The starting design was a nanobody modelled against a largely helical face of holo-[acyl-carrier-protein] synthase from Chloroflexota. Every structure here was computed, and each effect on binding was judged by a calculated score rather than an experiment. Residues are numbered sequentially along each chain, not by an antibody scheme.

Target sequence: MKIASGVDLVEIERFESALSRHGNRLLERVFTTAELEEAGNHPASLAARFAAKEAVAKALGTGIGPVSWREIEIRRGSARQPLLSLHGAAAQLSADLGLVHWSISLSHSQETAVAVAFAVGD

Starting nanobody: QVQLVESGGGLVQAGGTLKLSCAASGSLSSINIMAWYRQAPGKQRELVASIGESGYTEYADSVKGRFTISKDNAENTLYLRMNSLKPEDTAVYYCKAMNWNSGRFEDYWGQGTQVTVSS

Predicted starting complex, target first:
Amino acid sequence: MKIASGVDLVEIERFESALSRHGNRLLERVFTTAELEEAGNHPASLAARFAAKEAVAKALGTGIGPVSWREIEIRRGSARQPLLSLHGAAAQLSADLGLVHWSISLSHSQETAVAVAFAVGD
Amino acid sequence: QVQLVESGGGLVQAGGTLKLSCAASGSLSSINIMAWYRQAPGKQRELVASIGESGYTEYADSVKGRFTISKDNAENTLYLRMNSLKPEDTAVYYCKAMNWNSGRFEDYWGQGTQVTVSS
């Protein structure tokens, strides 16, 4: 049985500062259109999704670079639960590592967003 | 302040081609993501294709390889070329502009244009 995990913390104020400095190009680089639509005008929700992409990349063992931000997509399920979709290089890497089941969880306070990612395989 | 006007919809037989246009007017400090959505009767509005400031594009799986999104920055116009149309593509197609301004999104929608694909 293979097990992988990742965790990431994002300071919401620093994330908002990065958005202010880099503007729309940062949003376009990191998030899919669906993610932006689902997160709405909630900086904490965007920060939590940012943390989730980092957490998944850590669980994959590479960090962002060999896999891109948009290849790790965090959607909202019908019960508003976070759902992970892997694409491109991220999906291929997950398959190569034999990681077949993923679970993610996101949360935030007023100041910090956190995400954890777990993956298991046979 | 931003107005989006779609055109190019109509009735077409399956296998046919249509080109939708969306003209943007009004004051836009910057437009980041422009997109086409569609809504079939009794269904939720869904993303068809989007294009970002950098030219990066996204497509719904159901239209990949058949539809092409593009924009003309000089004309401030968004396009959707739809090839190999199927009856399942029948819907009202909407143009959307998304702009991130001062920490929040500003969304602008067109009124929609009807596309009907007959078998």

From CDR3, Trp100 lay against the target's Leu19, Leu27 and Leu46, and Phe105 against its Leu27, Leu36 and Gly40. Polar contacts surrounded this hydrophobic patch. In CDR1, Asn32 hydrogen-bonded to the target's Asn24. In CDR2, Glu53 and Ser54 bonded to the target's Glu28, while Tyr56 and Glu58 met its Arg70. The binder's framework Tyr37 and CDR3 Lys96 shared the target's Glu37. This design was the first template, the best design so far on which each step was made.

The first step, Ile33Phe in CDR1, scored far below the template. The isoleucine had only grazed the target's Thr33 and Leu36, and the variant could not be placed on the target with confidence. A rigid aromatic ring may have been too bulky for the space beside that helix.

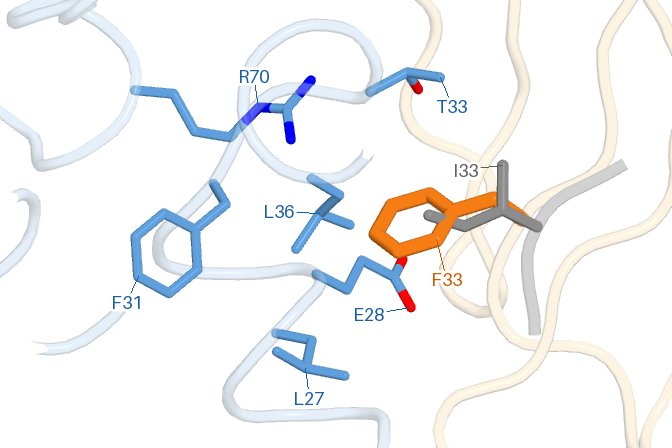
Ile33Phe near the target's Leu27, Thr33 and Leu36, with the old side chain in gray, the new one in orange and target residues in blue. Throughout, dashed lines are the polar contacts of just the one model drawn; the description keeps to bonds found in a majority of the models.

Ser54Thr/Tyr56Asn/Asn99Asp/Arg104Tyr also scored far below the template and gave no reliable pose. In CDR3, Asn99 and Arg104 had made only glancing contact with the target. The CDR2 pair had done more, with Ser54 bonding to the target's Glu28 and Tyr56 packing on its Arg70. Threonine keeps the hydroxyl but adds a branch, and asparagine lacks the flat ring that suits an arginine side chain, so either could have contributed.

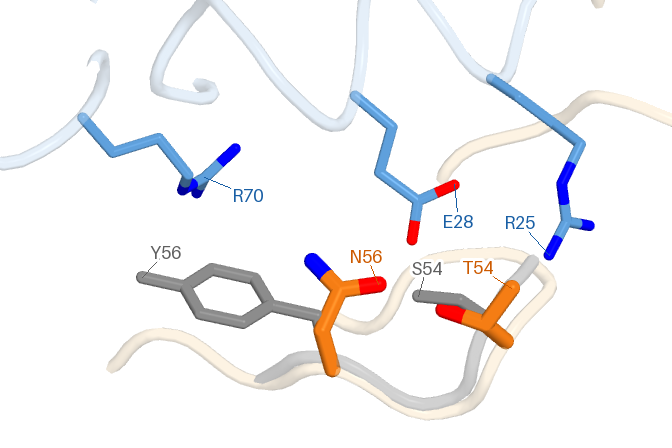
Ser54Thr and Tyr56Asn near the target's Glu28 and Arg70, with the variant laid onto the template's pose.

With Gly55Lys/Glu58Gln/Lys96Tyr/Arg104Gln, the score fell far below the template's. The binder's Gly55 and Arg104 had been peripheral, but Glu58 had formed a salt bridge with the target's Arg70, and Lys96 another with its Glu37. Neutral replacements ruled out both ion pairs at once, a plausible cost, although no dependable model of the complex emerged to confirm it.

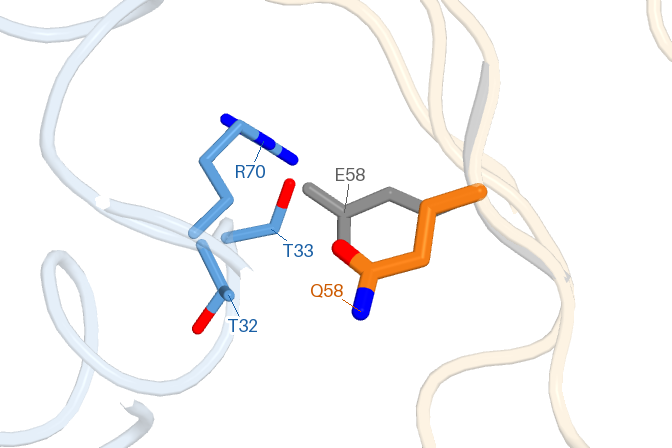
Glu58Gln beside the target's Thr32, Thr33 and Arg70, with the variant superimposed on the template's pose.

Glu53Tyr, tried alone in CDR2, scored below the template. The glutamate had bonded through its backbone to the target's Glu28 while holding a like charge close to it. Removing that repulsion might have been expected to help, yet the variant's placement was uncertain, and the contacts did not explain the loss.

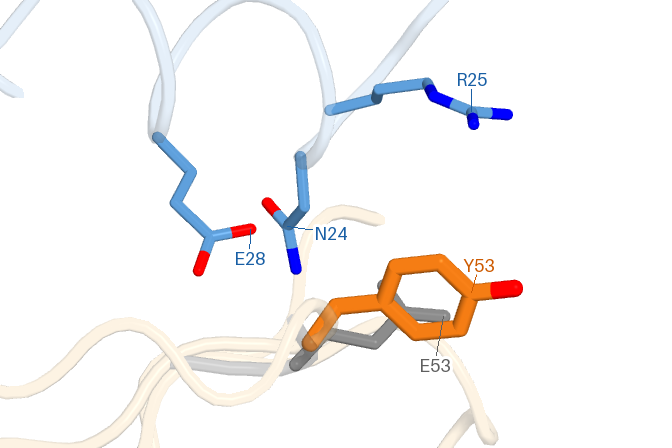
Glu53Tyr near the target's Asn24, Arg25 and Glu28.

The pair Glu58Gln/Phe105Ser came in far below the template, again without a trustworthy pose. Glutamine can still form hydrogen bonds but cannot reproduce the salt bridge to the target's Arg70. Serine at the binder's position 105 offered a small polar group where a ring had covered the target's Leu27 and Leu36. The loss of that hydrophobic cover probably mattered, though the two effects could not be separated.

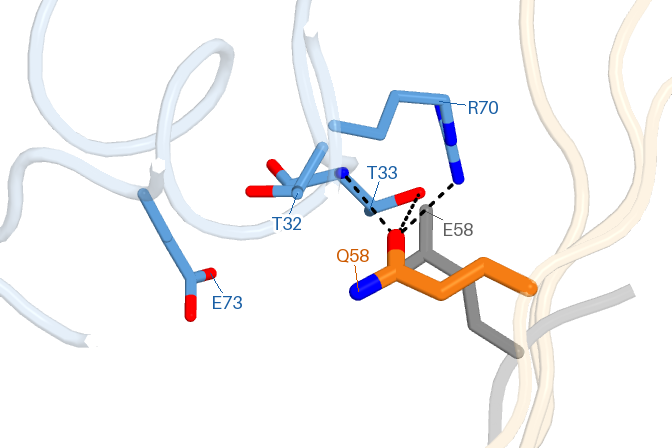
Glu58Gln among the target's Thr32, Thr33, Arg70 and Glu73.

Asn32Gln/Gly52Phe/Ser54Pro/Glu58Gln scored far below the template, and its position on the target was unresolved. The mutations lengthened the side chain that had bonded to the target's Asn24 and put a ring where a glycine had skimmed its Glu28. Proline, with neither a hydroxyl nor a backbone NH, could not donate hydrogen bonds to that glutamate as serine can. Glu58Gln had now appeared in three losing variants, but never alone.

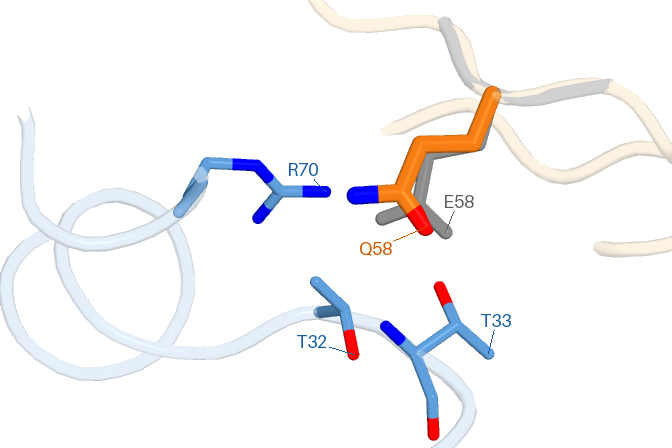
Glu58Gln near the target's Thr32, Thr33 and Arg70, shown with the variant overlaid on the template's pose.

The next step, Met34Leu/Glu53Gln/Tyr56Gly/Ser102Asn, scored below the template. The binder's Met34 and Ser102 had had no steady contact with the target. Glutamine removed the like charge near the target's Glu28, but glycine gave up the ring that had rested on its Arg70 and may have loosened CDR2. With no secure pose for the variant, that balance remained a guess.

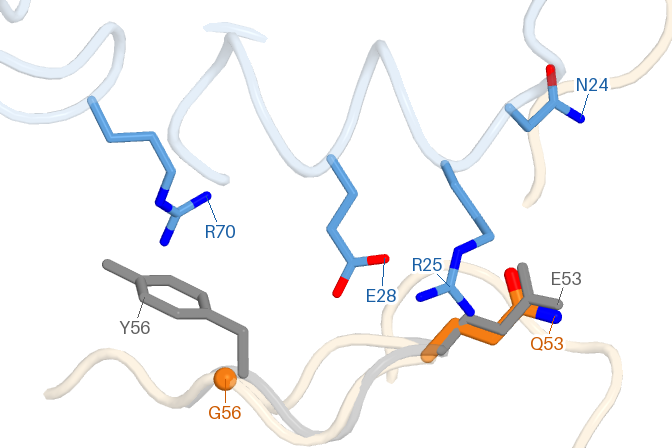
Glu53Gln and Tyr56Gly near the target's Asn24, Glu28 and Arg70.

For Gly52Glu/Tyr56Phe/Lys96Asn/Phe105Arg, the score was far below the template's, and no convincing complex was predicted. Tyr56Phe kept its ring, but the other mutations were more drastic. They brought an acid close to the target's Glu28, removed the charge paired with its Glu37, and set a charged side chain where phenylalanine had packed on its leucines. Any of these could have been unfavorable.

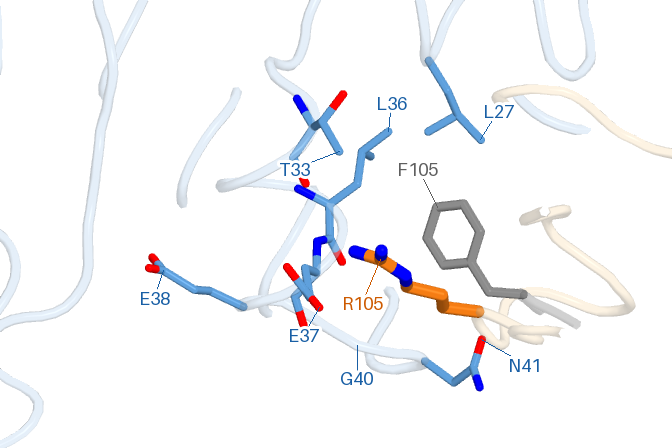
Phe105Arg near the target's Leu27, Leu36 and Gly40, with the variant placed on the template's pose.

Ile33Val/Glu53Tyr/Met98Arg/Gly103Leu scored above the template and replaced it. In CDR3, Met98 had only brushed the target, whereas Arg98 hydrogen-bonded to the backbone of the target's Leu36, Glu37 and Ala39 and also to its Asn41. This is where a helix gives way to a loop, and the carbonyls exposed at such an end suit arginine's positive charge and multiple donors. The binder's Val33, though smaller than isoleucine, packed more closely on the target's Thr33 and Leu36. Tyr53 kept the backbone bond to the target's Glu28 and packed on both that residue and Asn24, while Leu103 just reached the target's Pro43.

The pose shifted as well. The binder's Lys96 now packed on the target's Glu37, and Glu58 met the target's Ala34 but came near the like charge of its Glu73. The binder's Leu47 and Ser50 lost contacts with the target's Thr33. No single mutation could take the credit, and since Glu53Tyr had lost on its own, any benefit from it apparently depended on its companions.

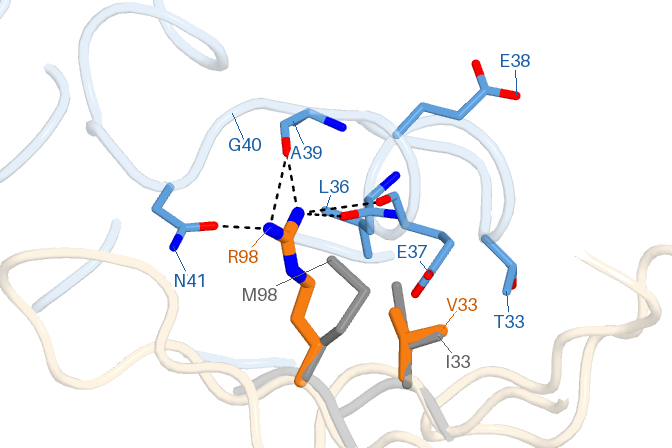
Met98Arg and Ile33Val beside the target's Thr33, Leu36, Glu37, Ala39 and Asn41, with the old binder laid onto the new pose.

Asn101Lys/Glu106Tyr scored above this new template, and both mutations were carried forward. Neither CDR3 position touched the target steadily, before or after. The one gain was nearby, where the binder's Leu103 began to pack on the target's Glu16. The pair may have adjusted the loop's shape, or its more positive charge may have suited a site rich in glutamates, but direct contacts did not account for the result.

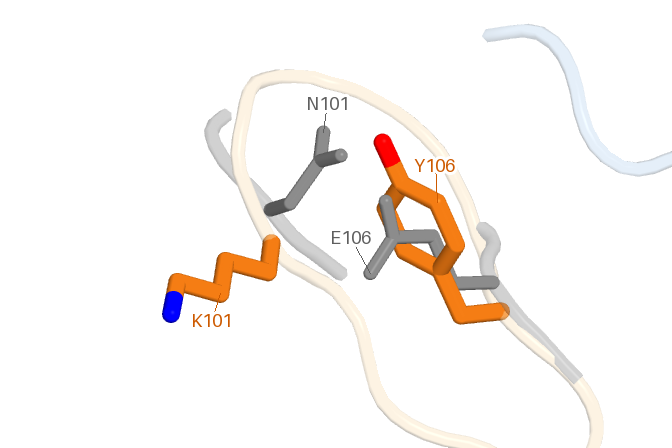
Asn101Lys and Glu106Tyr, with no target residue close enough to be drawn.

Asn32Ser, a single mutation in CDR1, scored above the template and was kept. Serine preserved the hydrogen bond to the target's Asn24 with a shorter side chain. Elsewhere the binder gained packing, with Glu58 on the target's Thr33, Leu103 on its Ser20 and Phe105 on its Leu27. The smaller residue seemed to let the surfaces settle together without sacrificing the polar contact.

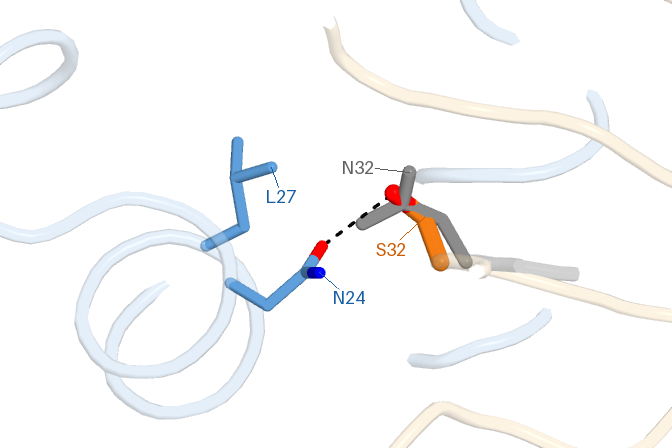
Asn32Ser beside the target's Asn24 and Leu27.

Ser30Thr/Gly52Leu/Lys96Ser/Phe105Tyr landed far below the template, with no reliable placement. The binder's Ser30 had bonded to the target's Asn24 through its backbone, which threonine could in principle also do. More suspect were the added bulk at Gly52, the loss of the salt bridge to the target's Glu37, and a new hydroxyl on the ring that had packed against its Leu27, Asn41 and Leu46.

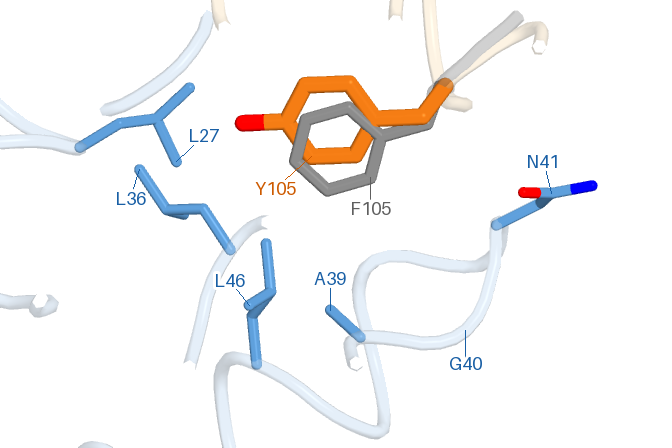
Phe105Tyr near the target's Leu27, Asn41 and Leu46, with the variant superimposed on the template's pose.

Gly55Arg/Trp100Phe scored far below the template. Arg55 found no steady partner on the target. Trp100 had spanned the target's Leu19, Leu27, Pro43 and Leu46, but Phe100 reached only Leu27. Other CDR3 contacts went too: Arg98 and Phe105 lost their hydrogen bonds to the target's Asn41, and Leu103 left its Ser20. This suggested that the larger indole both filled the hydrophobic patch and braced the loop, although the mutation was not tested alone.

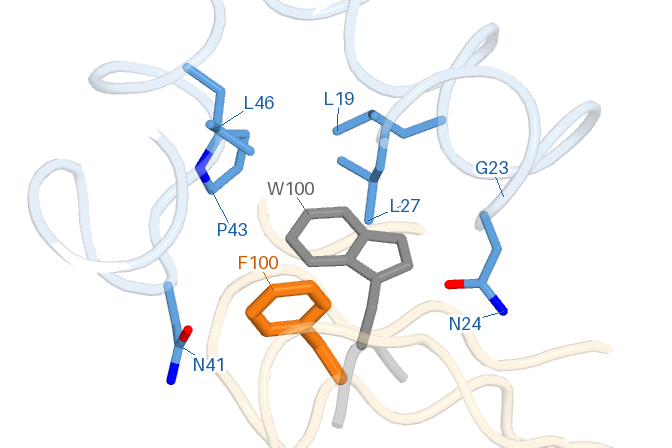
Trp100Phe among the target's Leu19, Leu27, Pro43 and Leu46.

The score of Ser54Arg/Glu58Ala was far below the template's, and its pose was uncertain. Arginine might seem a natural partner for the target's Glu28, but serine had already made two kinds of hydrogen bond there at short range, which a long side chain may have disturbed. Alanine removed the like charge near the target's Glu73, along with most of the side chain that had packed on its Thr33 and Ala34.

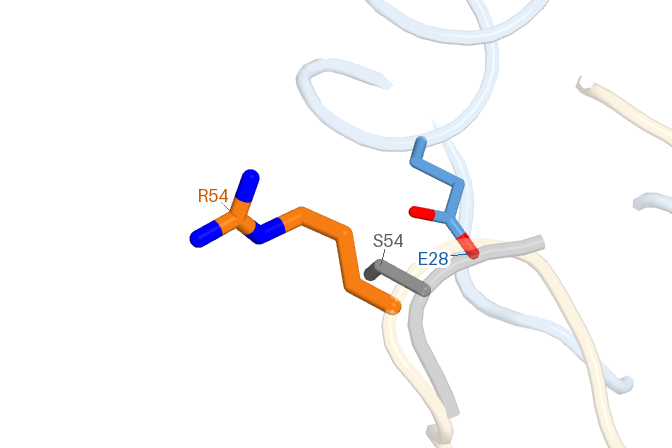
Ser54Arg beside the target's Glu28, with the variant overlaid on the template's pose.

Ser50Trp/Tyr56Trp in CDR2 scored far below the template and could not be positioned with confidence. Ser50 had lain in light contact with the target's Thr33, and Tyr56 had packed on its Glu28 and Arg70. Two indoles may have been more than this part of the interface could accommodate.

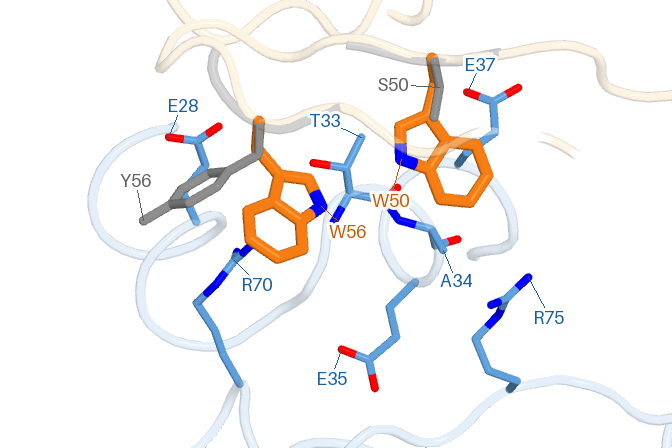
Ser50Trp and Tyr56Trp near the target's Glu28, Thr33 and Arg70, with the variant laid onto the template's pose.

The best design overall was therefore the template reached with Asn32Ser, carrying Asn32Ser/Ile33Val/Glu53Tyr/Met98Arg/Asn101Lys/Gly103Leu/Glu106Tyr. It scored far above the starting nanobody, and its interface was predicted with confidence.

Its sequence: QVQLVESGGGLVQAGGTLKLSCAASGSLSSISVMAWYRQAPGKQRELVASIGYSGYTEYADSVKGRFTISKDNAENTLYLRMNSLKPEDTAVYYCKARNWKSLRFYDYWGQGTQVTVSS

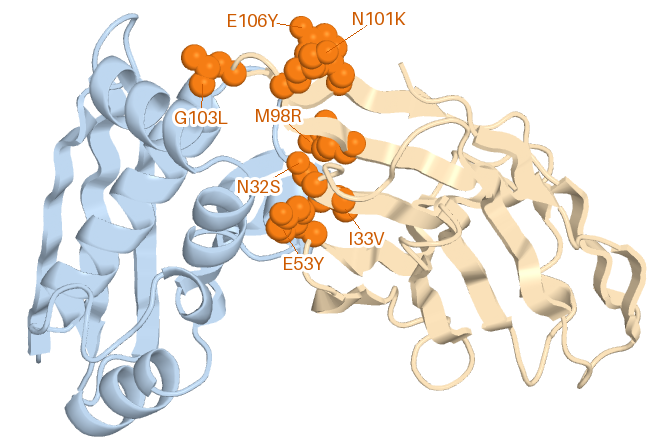
The whole final complex, with the target in pale blue, the binder in pale orange and side chains that differ from the start as orange spheres.

The predictions favored a binder that covered the target's Leu19, Leu27, Pro43 and Leu46 with large hydrophobic rings, tryptophan at position 100 and phenylalanine at 105, with Leu103 extending the contact to the target's Glu16 and Ser20. They favored positive side chains at the helix end around the target's Glu37: Lys96 for the carboxylate, supported by Tyr37, and Arg98 for the neighboring backbone. Compact residues suited the close approaches, with Ser32 at the target's Asn24, Val33 at its Thr33 and Leu36, and Ser54 at its Glu28. Tyr56 covered the target's Glu28 and Arg70, while Tyr53 appeared useful only in combination, and every variant that replaced Glu58 scored lower.

The predictions argued against an aromatic ring at binder position 33 and, less directly, against bulk at 50, 52, 54 and 55, a neutral residue at 96, a smaller ring at 100 or a polar group at 105. Those latter cautions came from mutations made in groups, so they were less certain for any one position.